Designing an antibody against a Vibrio DUF3283 protein

An arginine sits in a short loop between helices, just ahead of an unbroken run of acidic residues. It is the most distinctive feature of this site on our target, a DUF3283 family protein from Vibrio, and the binder that faces it is an antibody Fv.

Target sequence: MSINLSTLPANEKNKIELDKQASFLVWKLREAKAGPDEIDQQADKIRDEDERASFLESVAKYKRVMGVA

Starting antibody: VH: EVKLEESGGGLVQAGGSMKLSCVASGFPFSKSYMNWVRQSPEKGLEWVAEIRSKVANYATHYAESVKGRFSISRDDSRSTVYLQMNNLRAEDTGIYYCTRFSNNSKNPKNYWGQGTSVTVSS VL: DIVLTQSPASLAVSPGQRATISCRPSESISEDGRNFLNWFQQKPGQPPKLLIYAASNLASGVPARFTGSGSGTDFSLNIHPMEEDDIAMYFCQQRFDKPRTFGGGTKLEIK

Every structure and effect described here comes from computational prediction, judged at the binding interface, and none has been measured. Numbering runs sequentially along each chain. H: and L: mark the antibody's heavy and light chains, and residues without a prefix belong to the target.

That arginine is Arg47, and the acidic run extends from Asp48 to Glu51. Helices on either side supply Asp40 and Asp44, then Leu56, Val59 and Ala60. Each step alters the current lead, the best design so far, and is compared with it.

What happens with H:Y33F + L:D32N? H:Tyr33, in CDR-H1, rests against Arg52 and Leu56, while L:Asp32, in CDR-L1, has no lasting contact with the target. The pair is expected to enhance affinity and becomes the current lead. H:Phe33 keeps the Leu56 contact, and L:Asn32 stays clear. Shedding a hydroxyl beside a leucine may help, as may shedding a negative charge near an acidic target, but we cannot separate the effects.

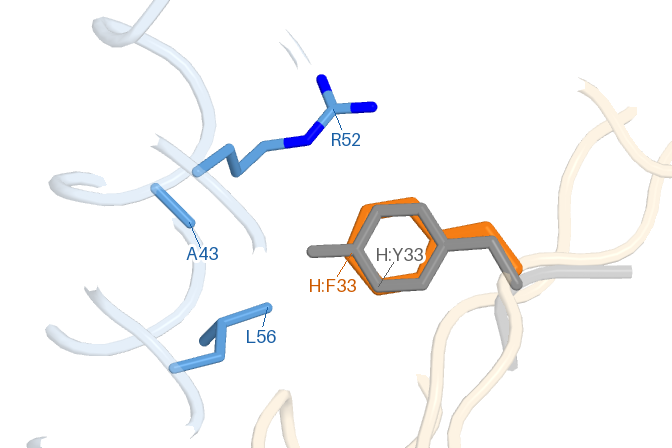
H:Y33F beside Ala43, Arg52 and Leu56, with the old side chain in gray, the new one in orange and target residues in blue. Dashes in these pictures mark polar contacts in a single prediction; a bond that most other predictions lack is treated as absent in the text.

How about H:V55I + L:R34K? H:Val55, in CDR-H2, lies on Leu56, Val59 and Ala60, and L:Arg34, in CDR-L1, forms salt bridges with Asp48 and Glu51. Computed binding goes up, so both replacements are carried forward. L:Lys34 preserves the bridges, H:Ile55 reaches farther to Lys63, and H:Ala56 settles against Asp40. Fuller coverage of the hydrophobic patch is a plausible reason, though the lysine may contribute too.

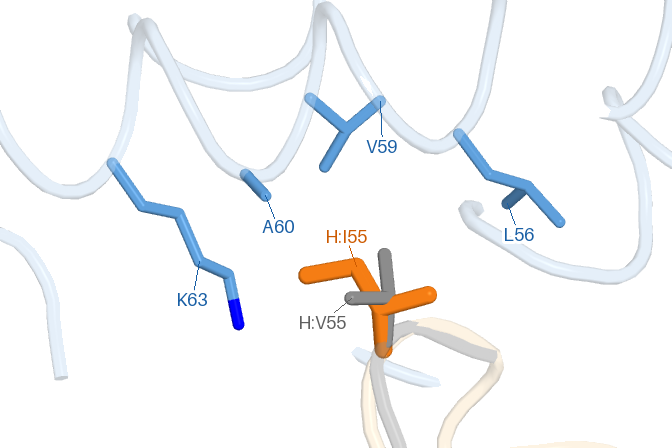
H:V55I with Leu56, Val59, Ala60 and Lys63.

Where does H:I55V + H:N103D + L:R100N take us? H:Ile55 covers that patch, and H:Asn103, in CDR-H3, touches Glu49 and Ala53. L:Arg100, in CDR-L3, pairs with Glu49 but also lies near the positive Arg52. Predicted affinity falls sharply, and the lead stands. The valine no longer reaches Lys63, L:Asn100 loses hold of the target, and H:Asp103 only grazes its neighbors. Removing a positive charge and adding a negative one around Glu49 probably hurts, alongside the lost packing.

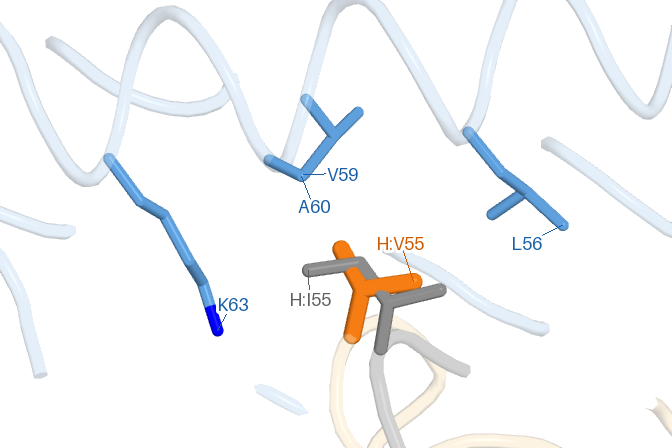
H:I55V with Leu56, Val59, Ala60 and Lys63.

What should we expect from H:R52F + H:N103S + H:N104S? H:Arg52, in CDR-H2, bridges to Asp40 and Asp44, close to the target's own Arg52. H:Asn103 contacts Glu49 and Ala53, and H:Asn104 brushes Asp50. This combination is predicted to boost binding and takes over as lead. H:Phe52 lies against both aspartates, H:Ser103 hydrogen-bonds to Glu49, and H:Ser104 still brushes Asp50. H:Asn57 shifts its hydrogen bonding from Asp37 to Asp40 and the Pro36 backbone. Exposed salt bridges compete with water, so ring packing and new hydrogen bonds may outweigh them.

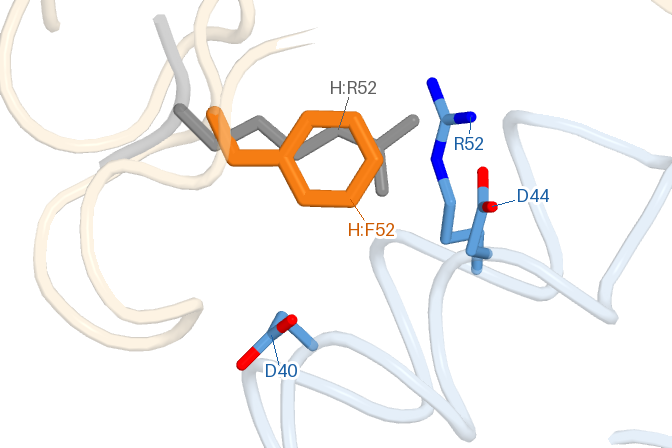
H:R52F with the target's Asp40, Asp44 and Arg52.

Does H:N107E make a difference? H:Asn107 belongs to CDR-H3 but has no steady partner on the target. Computed binding is essentially unchanged, and we keep the asparagine. The glutamate finds no partner either, so its charge is presumably too distant to matter.

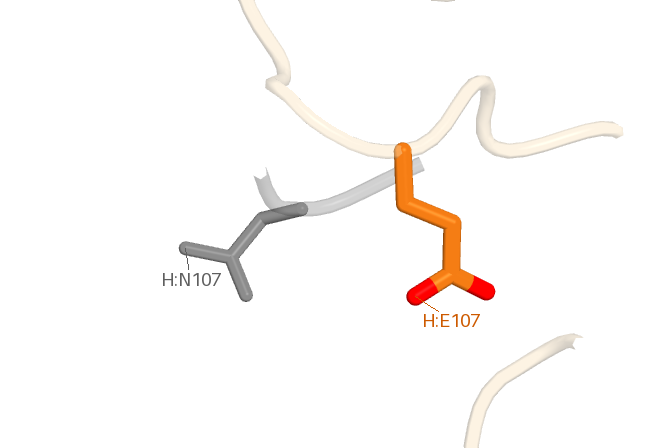
H:N107E, with no target residue near enough to be drawn.

What comes of L:K34N + L:R100N? L:Lys34 bridges to Asp48 and Glu51, whereas L:Arg100 now merely sits near the like-charged Arg52. The pair is expected to reduce affinity greatly and is dropped. The variant has no reliable predicted placement, so its contacts are unknown. Losing positive charge opposite an acidic surface is a reasonable suspect.

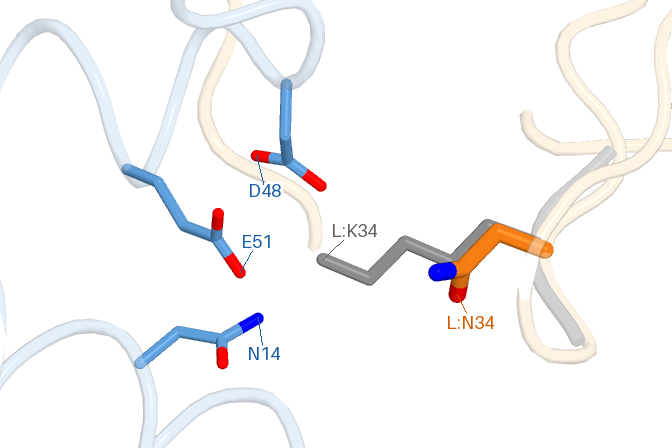
L:K34N with Asn14, Asp48 and Glu51, the variant overlaid on the earlier design's pose.

How does H:F101K + L:F36P fare? H:Phe101, in CDR-H3, just skims Glu49, and L:Phe36, in CDR-L1, leans on Arg47 and Asp48. Computed binding goes down steeply, leaving the lead in place. Again the model cannot dock the antibody with confidence. Proline removes the ring and constrains the backbone, while lysine might unsettle CDR-H3, but both explanations are conjecture.

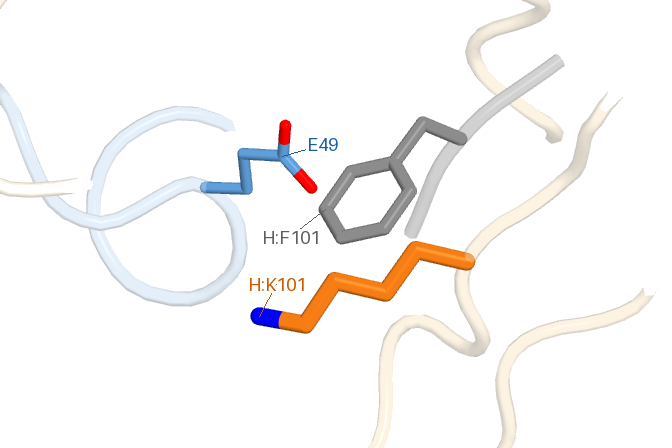
H:F101K near Glu49.

And if we restore earlier arginines with H:F52R + L:K34R? H:Phe52 rests on Asp40 and Asp44, and L:Lys34 pairs with Asp48 and Glu51. The reversal is predicted to diminish binding substantially and is not kept. H:Arg52 regains its salt bridges, but H:Asn57 loses its bonds to Pro36 and Asp40, and H:Ala56 leaves Asp40. L:Arg34 bridges only to Glu51. The fit of the surrounding loop may count for more than the recovered charge pairs.

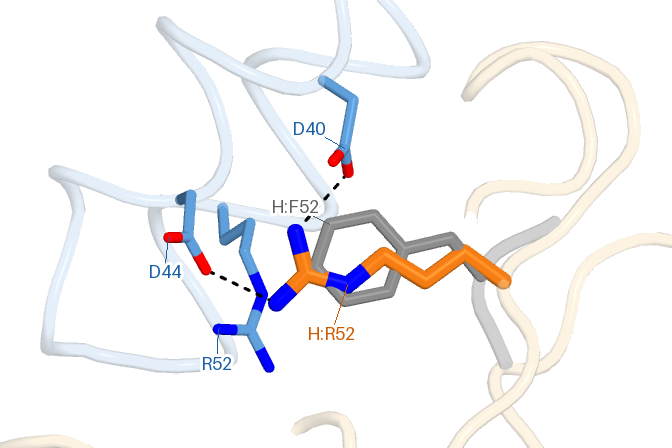
H:F52R with the target's Asp40, Asp44 and Arg52.

What does H:F52N do by itself? The phenylalanine, as before, lies across Asp40 and Asp44. Predicted affinity falls a long way, so the ring stays. H:Asn52 hydrogen-bonds to Asp40, but the packing against Asp44 disappears, as does the bond from H:Asn57 to Asp40. This lone replacement shows that the position matters, and suggests that a broad ring suits it better than a small polar group.

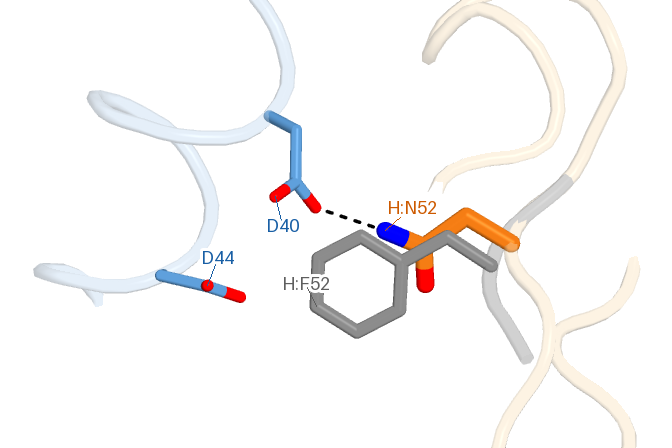
H:F52N with Asp40 and Asp44.

What follows from L:F36R + L:R95K? L:Phe36 contacts Arg47 and Asp48, while L:Arg95, in CDR-L3, lies against Glu49 and forms a salt bridge with it. Computed binding goes down markedly, and neither replacement survives. L:Arg36 still touches Arg47 but loses Asp48, and L:Lys95 makes no stable contact. Setting one arginine against another probably brings repulsion, although the lysine's share is unknown.

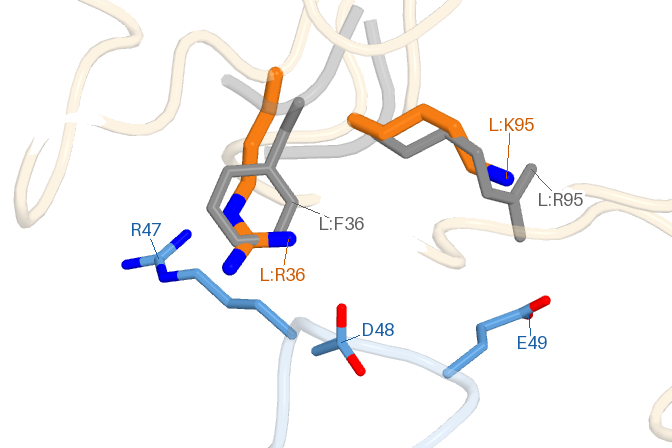
L:F36R + L:R95K with Arg47, Asp48 and Glu49.

What about H:S103Y + L:R95H? Both original residues engage Glu49, the serine by a hydrogen bond and the arginine by a salt bridge. A large fall in predicted affinity leaves the lead unchanged. H:Tyr103 rests on Ala53 instead, and L:His95 only glances off Arg47 and Glu49. Glu49 thus loses both partners, and tyrosine may be too bulky to bond where serine did.

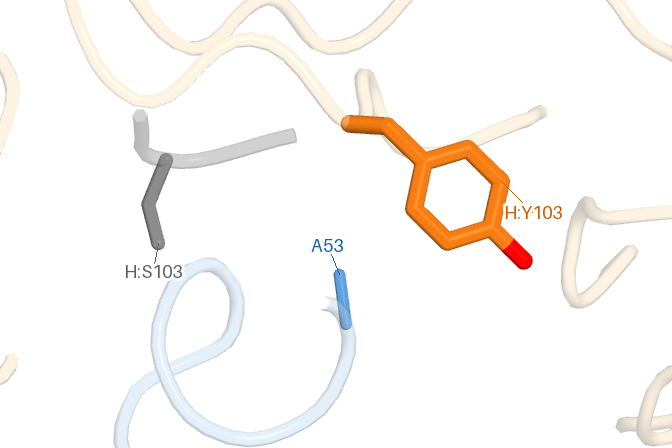
H:S103Y near Ala53, the old binder overlaid on the new pose.

How do the nonpolar swaps H:I55M + L:F36I play out? H:Ile55 spans Leu56, Val59, Ala60 and Lys63, and L:Phe36 lies over Arg47 and Asp48. Together they are expected to reduce affinity severely, and we discard them. No trustworthy arrangement of the complex emerges, so contacts offer no explanation. Shape may matter, since methionine is unbranched and isoleucine has no flat face.

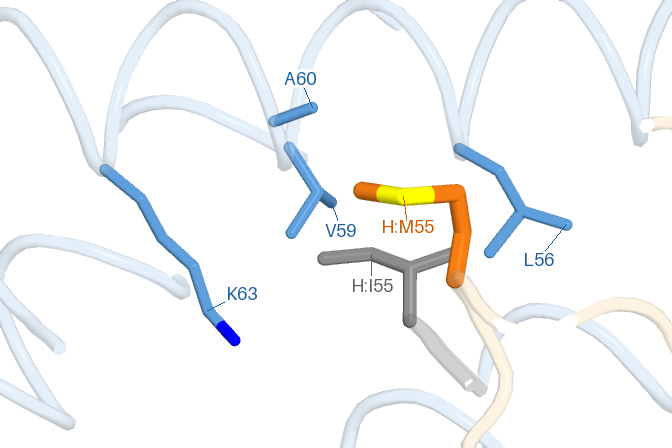
H:I55M with Leu56, Val59, Ala60 and Lys63.

What is the effect of H:S104G + L:F36L? H:Ser104 lightly touches Asp50, and L:Phe36 meets Arg47 and Asp48. The pair is predicted to diminish binding considerably, so the lead holds. H:Gly104 skims Asp48 and Asp50, while L:Leu36 retains Arg47 but loses Asp48. H:Glu50 gains a bridge to Arg52 yet comes near the like-charged Glu49. Leucine may cover the target's loop less well than a ring, and glycine may loosen CDR-H3.

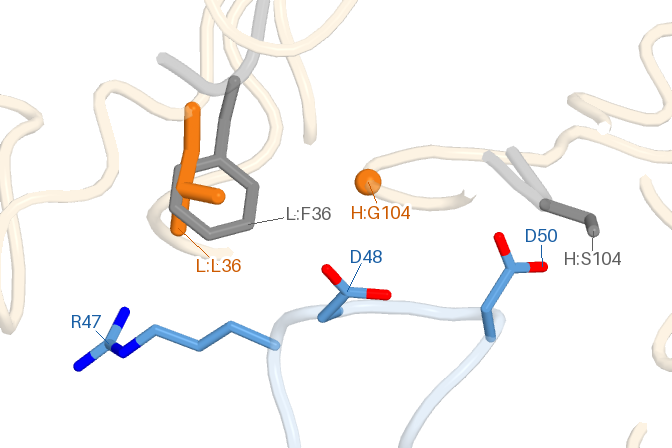
L:F36L + H:S104G with Arg47, Asp48 and Glu49's neighbor Asp50.

How does H:F52R + H:F101L compare? H:Phe52 lies on Asp40 and Asp44, and H:Phe101 makes glancing contact with Glu49. Predicted affinity falls heavily, and the pair is set aside. H:Leu101 has no consistent contact. H:Arg52 bridges to both aspartates, but H:Asn57 again loses its bonds to Pro36 and Asp40. That recurring pattern casts suspicion on the arginine without clearing the leucine.

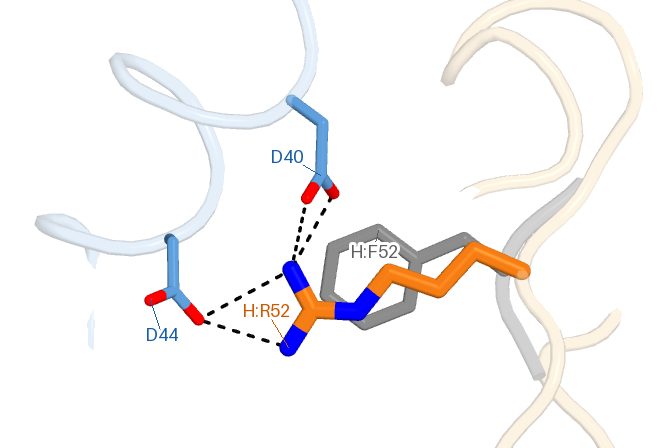
H:F52R with Asp40 and Asp44.

What does L:R95N do by itself? L:Arg95 presses against Glu49 and forms a salt bridge with it. The replacement is expected to enhance affinity and gives a new lead. L:Asn95 has no steady target contact, but Glu49 gains a salt bridge from the heavy chain's H:Arg100 and a hydrogen bond from H:Ser102. The shorter side chain may let CDR-H3 take over Glu49. Lysine and histidine here brought no such handover, though each came with another replacement, so the lost L:Arg95 bridge alone is unlikely to explain their results.

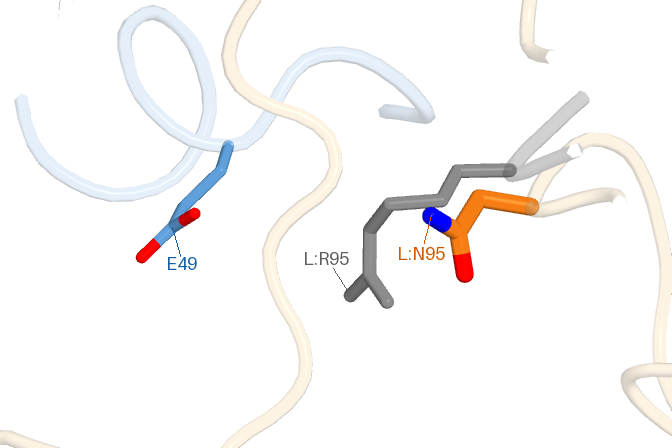
L:R95N near Glu49.

This lead is the best design overall, with a confidently modelled interface and far better predicted binding than the start. It carries H:Y33F + H:R52F + H:V55I + H:N103S + H:N104S + L:D32N + L:R34K + L:R95N.

Final antibody: VH: EVKLEESGGGLVQAGGSMKLSCVASGFPFSKSFMNWVRQSPEKGLEWVAEIFSKIANYATHYAESVKGRFSISRDDSRSTVYLQMNNLRAEDTGIYYCTRFSSSSKNPKNYWGQGTSVTVSS VL: DIVLTQSPASLAVSPGQRATISCRPSESISENGKNFLNWFQQKPGQPPKLLIYAASNLASGVPARFTGSGSGTDFSLNIHPMEEDDIAMYFCQQNFDKPRTFGGGTKLEIK

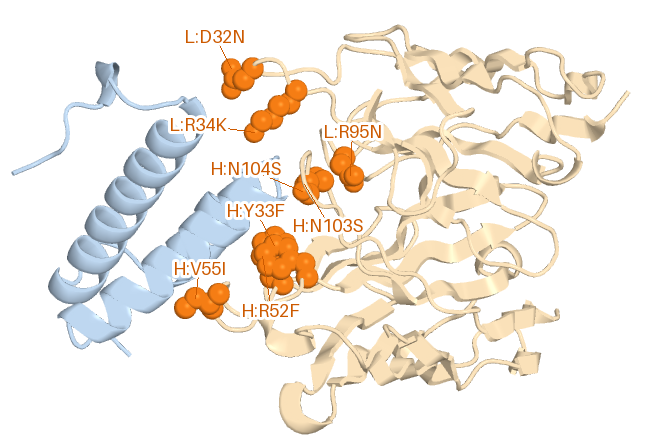
The whole final complex, with the target in pale blue, the binder in pale orange and side chains that differ from the start as orange spheres.

So what does this target want? Along its helices, the predictions favor well-shaped nonpolar side chains: H:Phe52 over Asp40 and Asp44, H:Ile55 on the patch from Leu56 to Lys63, and H:Phe33 beside Arg52 and Leu56. Around Arg47, they favor the rings of L:Phe36 and L:Phe96, with L:Glu31 and L:Asp97 supplying opposite charge.

For the acidic residues, they favor well-placed positive groups and small hydrogen-bond donors. L:Lys34 serves Asp48 and Glu51, L:Lys98 serves Asp44, and H:Asn57 bonds to Asp40. H:Arg100, H:Ser102 and H:Ser103 gather around Glu49, with H:Ser104 on Asp50 and a short, neutral L:Asn95 apparently leaving them room.

The predictions argue against giving up the ring at H:52 or L:36, putting an acidic or bulky residue at H:103, and stripping the charge from L:34 or L:100, although only H:52 among these was tested alone. Above all, they favor a salt bridge only where it also lets the neighboring residues fit.